Mutations in a minibinder against a Flammeovirga YceI family protein

This site on a YceI family protein from Flammeovirga posed a mixed chemical problem: aromatic and aliphatic side chains lay beside charged ones, so a 64-residue minibinder had to cover greasy surface while accommodating polar neighbors. All structures and outcomes here were computed, and real binding may differ.

Target: MKHIIVATILLILGLSTRGFSQENGMSEVKFSISKVFWNVKGSFDKLNYTIQFNPEDIENAKIFGRVSIADINTSEEKRDHHLQAEEWFDSADFPEIKISSSTIKALKGNQFEGLFTITMKGVSKEKNIHFKVIDEEGIRYLESEFTLSLEDYAIGGGAASYVVGNTVTVQLKLMY

Starting binder: MKVTYKGVSPKHKKIAEEAILWMFDKPTDDDTLIVTEEIDDDGKEYLRFYINYKGEERIEDIYL

Here is the predicted structure of the unmutated complex.
Amino acid sequence: MKHIIVATILLILGLSTRGFSQENGMSEVKFSISKVFWNVKGSFDKLNYTIQFNPEDIENAKIFGRVSIADINTSEEKRDHHLQAEEWFDSADFPEIKISSSTIKALKGNQFEGLFTITMKGVSKEKNIHFKVIDEEGIRYLESEFTLSLEDYAIGGGAASYVVGNTVTVQLKLMY
Amino acid sequence: MKVTYKGVSPKHKKIAEEAILWMFDKPTDDDTLIVTEEIDDDGKEYLRFYINYKGEERIEDIYL
């Protein structure tokens, strides 16, 4: 079996600025979590986000998104179901993961850093997230990679602490 | 997947059951797993997984 360190998790906002409702197009959110000798990759099948971001008008930027835990896909249905439980995401009480931006500043070139609030399992945490904007043939993409701590959101623990690592790597590629 | 536990306490079987959910994607009846509870030379307990999954054999250990 292979150790694969590849992940993208798409945290998705409420409204698409392109009029596409539930279709992801070229947008994707992937995630990974690993322990020494295995790596589980996942994604969310449905993305719901709004990106109002113009590199020439950062002060008016608004980025937000949500995903339903019910749409989690780790390529194993028993694992996806397990993740709904109270010890994990507790989707009965907390059905969505949400992200929203506050301040964003420009870095070099096409790179930016924003302060984002991530809400997961009823816990809200602020995180500085670095992202870039790429223009490919008139289509803009927001791309980012960052990590999250499961422990910060009271996700897992107990038996899972022997089995699953604490760090989730998130990779985003969002067309807007 | 056919799973056999040898000498695994009920307490530690819960850890093994969790591990199985994370180790395998869509296992079939052709896949097998034997789980044993072991103690190393330093007296530390661990679970040993003897895995035959998608035609590949491997051994993995989870320390308790």
């Amino acid at each position: 079996m292979k150790h694969i360190i590849v992940a993208t998790i798409l945290l998705i906002l409420g409204l698409s600025t392109r009029g596409f409702s539930q279709e992801n197009g070229m947008s994707e959110v992937k995630f990974s979590i690993s322990k020494v000798f295995w790596n589980v990759k996942g994604s969310f099948d449905k993305l719901n986000y709004t990106i109002q971001f113009n590199p020439e008008d950062i002060e008016n930027a608004k980025i937000f998104g949500r995903v339903s835990i019910a749409d989690i896909n780790t390529s194993e249905e028993k694992r996806d179901h397990h993740l709904q439980a109270e010890e994990w995401f507790d989707s009965a009480d907390f059905p969505e993961i949400k992200i929203s931006s506050s301040t964003i500043k420009a870095l070099k070139g096409n790179q930016f850093e924003g302060l984002f609030t991530i809400t997961m399992k009823g816990v809200s945490k602020e995180k500085n997230i670095h992202f870039k904007v790429i223009d490919e043939e008139g289509i803009r993409y927001l791309e980012s990679e960052f990590t999250l701590s499961l422990e910060d959101y009271a996700i897992g623990g107990g038996a899972a602490s022997y089995v699953v690592g604490n760090t989730v790597t998130v990779q985003l590629k969002l067309m807007y | 997947m056919k799973v056999t536990y040898k000498g695994v306490s009920p307490k530690h079987k819960k850890i093994a059951e969790e591990a199985i959910l994370w180790m395998f994607d869509k296992p079939t009846d052709d896949d097998t797993l034997i789980v044993t509870e072991e103690i190393d030379d330093d007296g530390k307990e661990y679970l040993r997984f003897y895995i035959n999954y998608k035609g590949e054999e491997r051994i993995e250990d989870i320390y308790l």

The binder's first helix laid W22 among the target's W38, V40, R79, L83, W88, V163 and V164. The following loop met target E76 and R79, and the fourth strand covered target F37, W38 and Y162. Each candidate was compared with the baseline, the best design up to that point.

I15T/R58M ranked worse than the start. In the binder's helix, I15 had touched target A159 and Y162, whereas the smaller, more polar threonine reached only Y162. Strand position 58 made no steady contact either way, so thinner hydrophobic packing was a plausible cause.

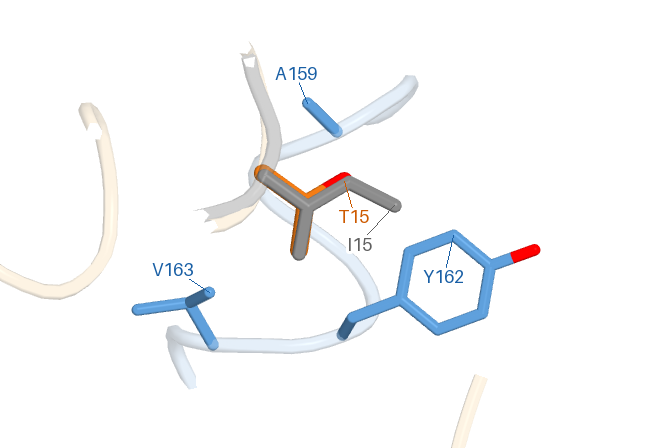
I15T beside target A159, Y162 and V163, with the old side chain gray, the new one orange and target residues blue. Only one of the repeated predictions is pictured each time, with dashes for its possible hydrogen bonds; the text goes by what most predictions agree on, which may be fewer bonds.

L21E/K26Q was disfavored by the calculation. Glutamate at helix position 21 kept target H82 but lost K78, while glutamine preserved the loop's backbone hydrogen bond to target E76. Losing a hydrophobic side chain, or a positive charge near E76, could have been responsible.

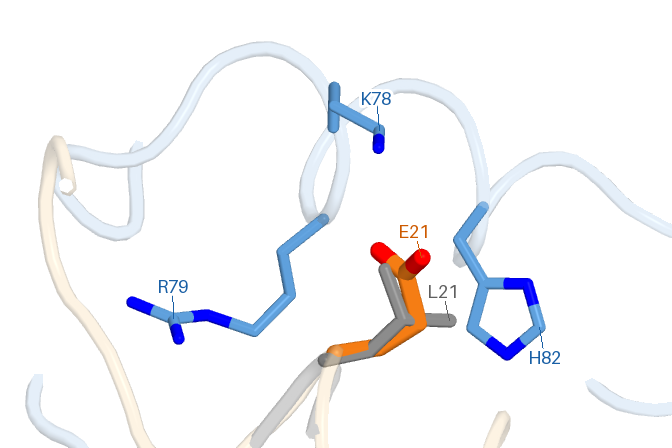
L21E with target K78, R79 and H82.

L21I/E56K increased predicted affinity and became the baseline. Isoleucine gave up target K78 but packed against R79, retaining H82 and the backbone hydrogen bond to R79. Its branch probably suited the arginine's aliphatic stem, although K56, without steady target contact, may also have contributed.

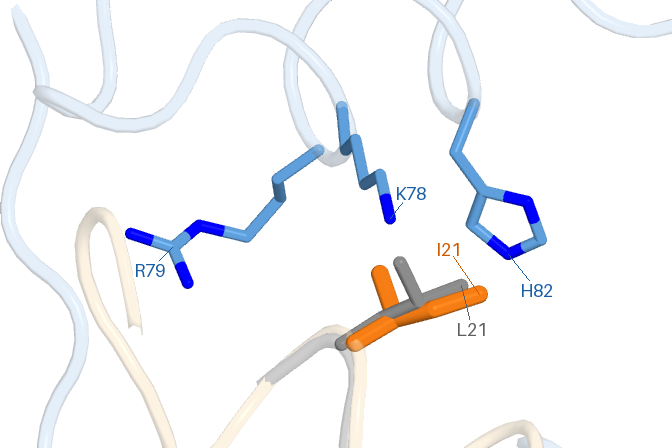
L21I near target K78, R79 and H82.

I15V/F24L was inferior by the score. Valine still met target A159 and Y162, and loop position 24 only grazed target E76 and R79 with either residue. Both side chains shrank, but the contacts offered no explanation.

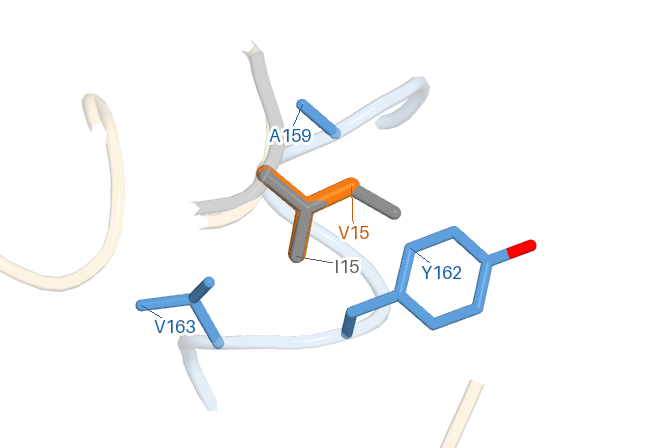
I15V alongside target A159, Y162 and V163.

M23D/K26D ranked far worse. Binder M23, at the helix end, had rested on target W38; aspartate contacted both F37 and W38 and hydrogen-bonded to their backbone, while binder I62 lost W38. D26 kept its backbone bond but brought negative charge close to target E76. Repulsion there, and a carboxylate against aromatic rings, probably outweighed the new bonds.

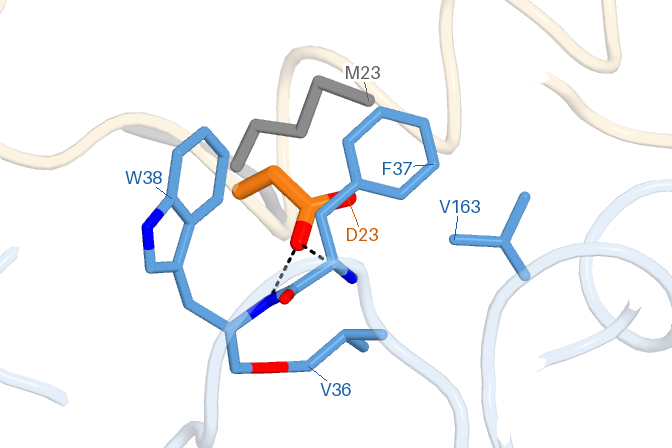
M23D with target V36, F37, W38 and V163.

M23D/D61H was predicted to be harmful, though less severely. D23 made the same contacts, and strand position 61 remained at the fringe of target F37. The comparison suggested that aspartate was a poor replacement for methionine and that K26D had added its own penalty.

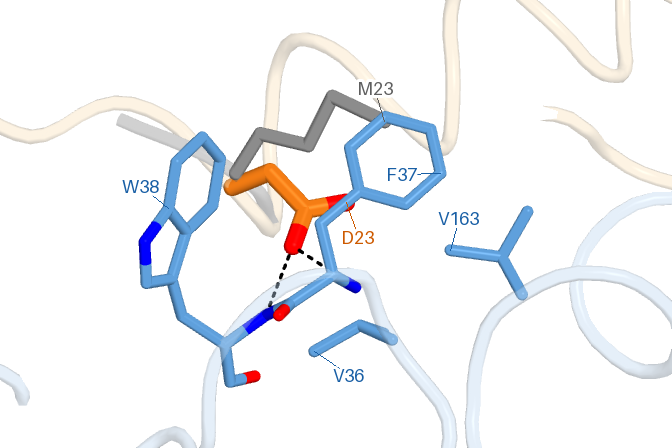
M23D amid target V36, F37, W38 and V163.

For E18V/I62Y, predicted affinity fell sharply. Binder E18 had hydrogen-bonded to target H82 and packed against H82, A159, A160 and V163; valine retained only A160 and V163. On the strand, tyrosine gained hydrogen bonds to the backbone of target Y162 and V163 but lost the contact with W38. Either loss could have mattered.

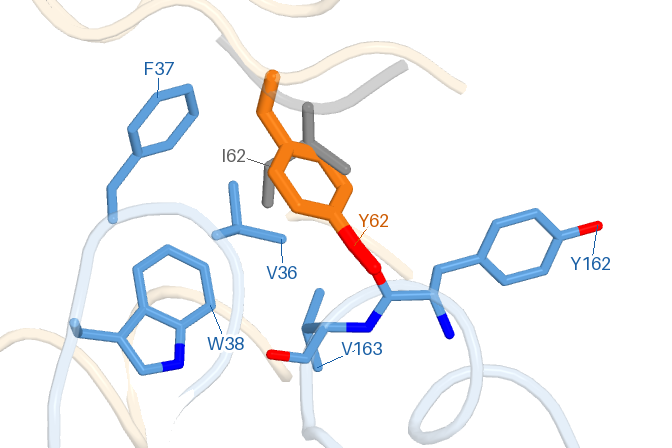
I62Y among target V36, F37, W38, Y162 and V163.

I15F/E18Q was strongly disfavored. Glutamine kept the hydrogen bond to target H82 but none of the glutamate's packing, and phenylalanine met the same target residues as isoleucine. Binder A19 and L64 lost target V163 and Y162, respectively, hinting that the bulky ring or the lost charge had unsettled the fit.

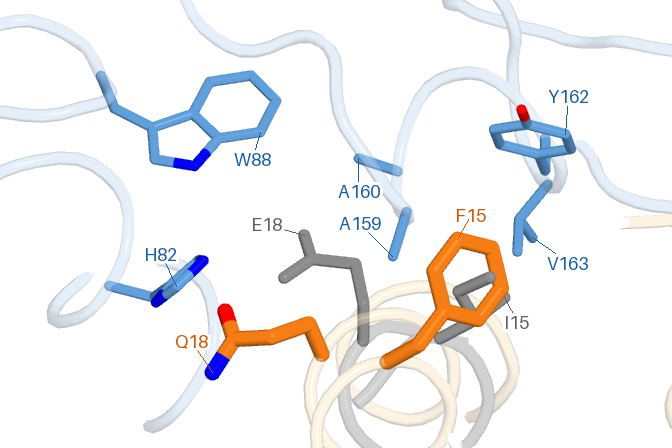
E18Q and I15F with target H82, W88, A159, A160, Y162 and V163.

I21L/W22F ranked worse. Leucine again traded packing on target R79 for K78. Phenylalanine reached the same pocket residues as tryptophan, but position 22 lost its backbone hydrogen bond to R79. The smaller ring may have filled the pocket less well, though the reversion alone might have explained the result.

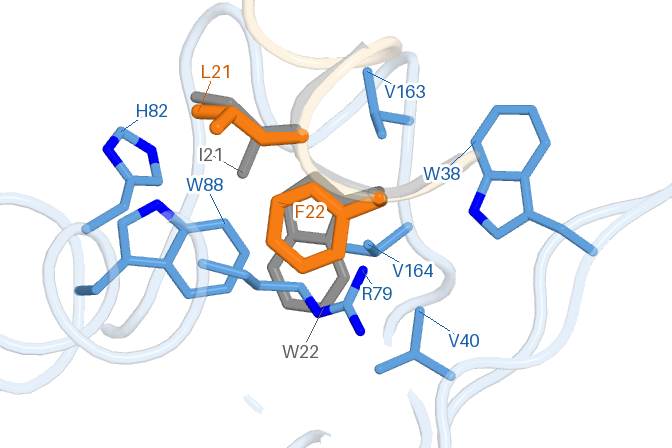
W22F and I21L against target W38, V40, R79, H82, W88, V163 and V164.

H12Q/I21L also lowered predicted affinity. Helix position 12 had no steady target contact before or after, while leucine once more lost the packing on target R79. This strengthened the inference that isoleucine fitted position 21 better.

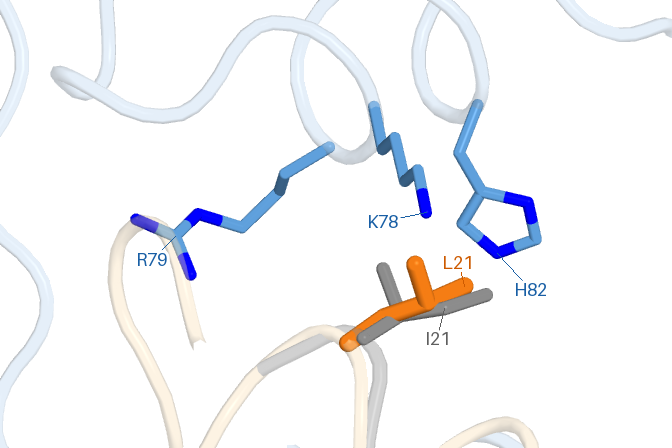
I21L beside target K78, R79 and H82.

D25G/K26L was markedly inferior by the score. Glycine removed the salt bridge from binder D25 to target R79 and probably loosened the loop. Leucine kept the backbone bond to target E76 but offered it no complementary charge.

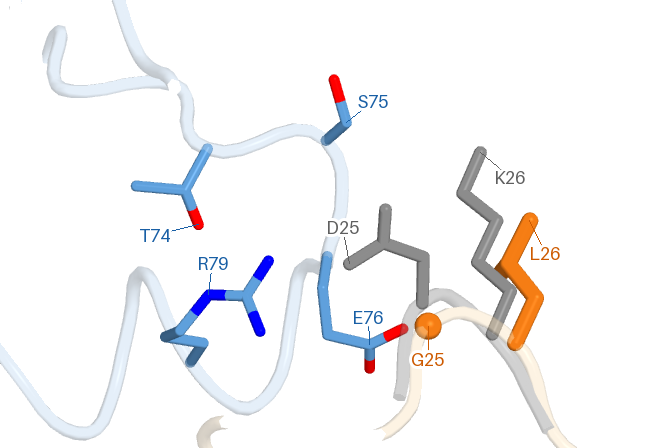
D25G and K26L near target T74, S75, E76 and R79.

The calculation disfavored D25L/L64Q. Leucine at 25 packed on target S75 and E76, which apparently did not replace a polar link to R79. At the binder's C-terminus, glutamine still touched target Y162 but gave the ring a less hydrophobic partner.

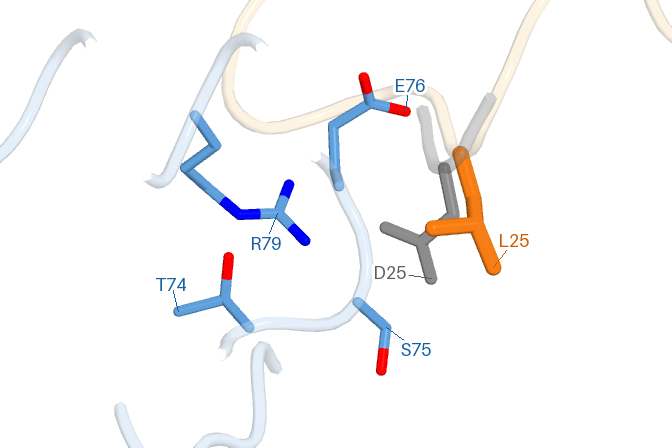
D25L with target T74, S75, E76 and R79.

E60M/Y63F ranked worse. Methionine extended the strand's contact from target F37 to W38, but binder I62 lost target Y162, and position 63 remained marginal. The added hydrophobic contact may have come at its neighbor's expense.

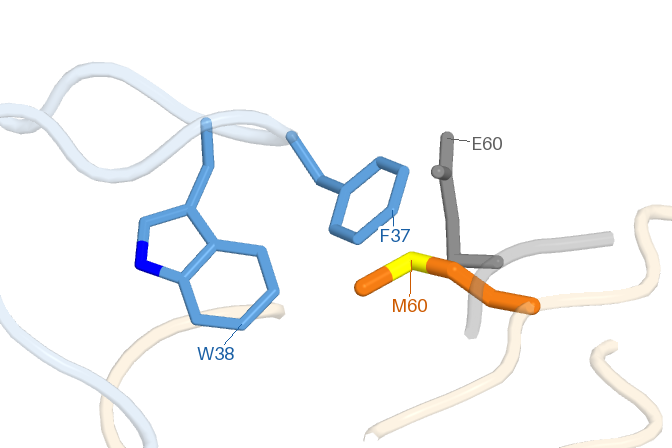
E60M beside target F37 and W38.

Predicted affinity decreased with A19V/E60K. Valine in the helix added target W38 to alanine's contact with V163, and lysine stayed on target F37, but binder L64 lost target Y162. Extra bulk at 19 may have wedged the surfaces apart, though the charge reversal could not be excluded.

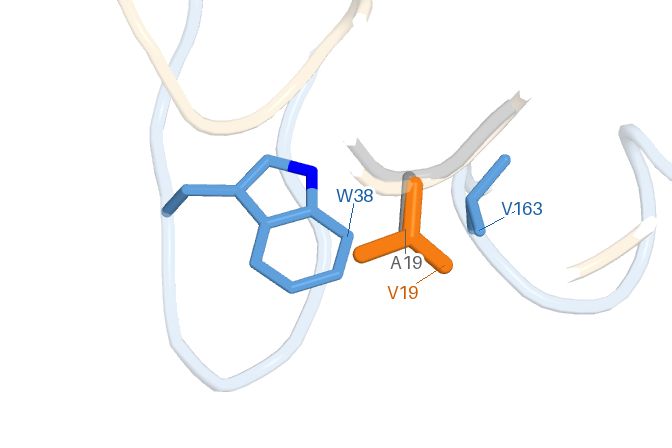
A19V with target W38 and V163.

I21K/D61E was predicted to be very harmful. Lysine retained target H82 and the backbone bond to R79 but lost the packing on that arginine, and added positive charge to an already basic patch. Position 61 still scarcely reached target F37, making lysine the likelier cause.

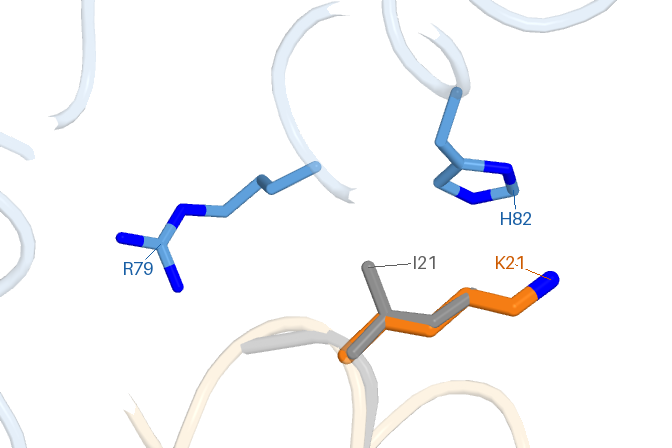
I21K near target R79 and H82.

D25N/K26R was superior by the score and became the baseline. Asparagine replaced the salt bridge to target R79 with a hydrogen bond and added packing on S75. Arginine preserved the backbone bond and the positive charge near target E76. A neutral polar residue may have served R79 without crowding E76 with negative charge, but neither mutation was tested alone.

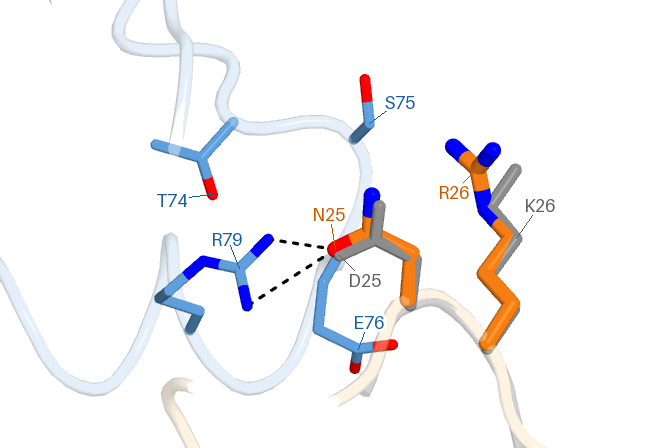
D25N and K26R alongside target T74, S75, E76 and R79.

The best design overall carried L21I/D25N/K26R/E56K, ranked better than the start and had a confidently predicted interface.

Final binder: MKVTYKGVSPKHKKIAEEAIIWMFNRPTDDDTLIVTEEIDDDGKEYLRFYINYKGKERIEDIYL

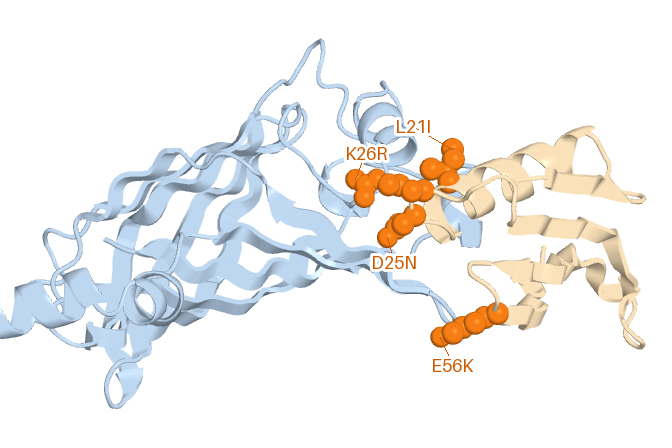
The whole final complex, with the target pale blue, the binder pale orange and side chains that differ from the start as orange spheres.

The predictions favored a hydrophobic center with a closely matched polar rim, although paired mutations left each preference an inference. Binder W22 filled the pocket around target W38, L83 and W88, with M23 on F37 and W38 and the small A19 against V163. Binder I15, I62 and L64 supplied aliphatic cover for target Y162, and E60 lay against F37. At the rim, the calculation preferred glutamate at binder position 18 for target H82, isoleucine at 21 against R79 and H82, a hydrogen-bonding side chain at 25 for R79, and a positive residue at 26 near E76.

Candidates fared worse with charge at binder position 21, aspartate at 23 or 26, glycine or leucine at 25, a smaller ring at 22, or size changes at 15, 19 and 62. New hydrogen bonds or hydrophobic contacts were no guarantee of higher predicted affinity, especially when existing packing on target W38 or Y162 was lost.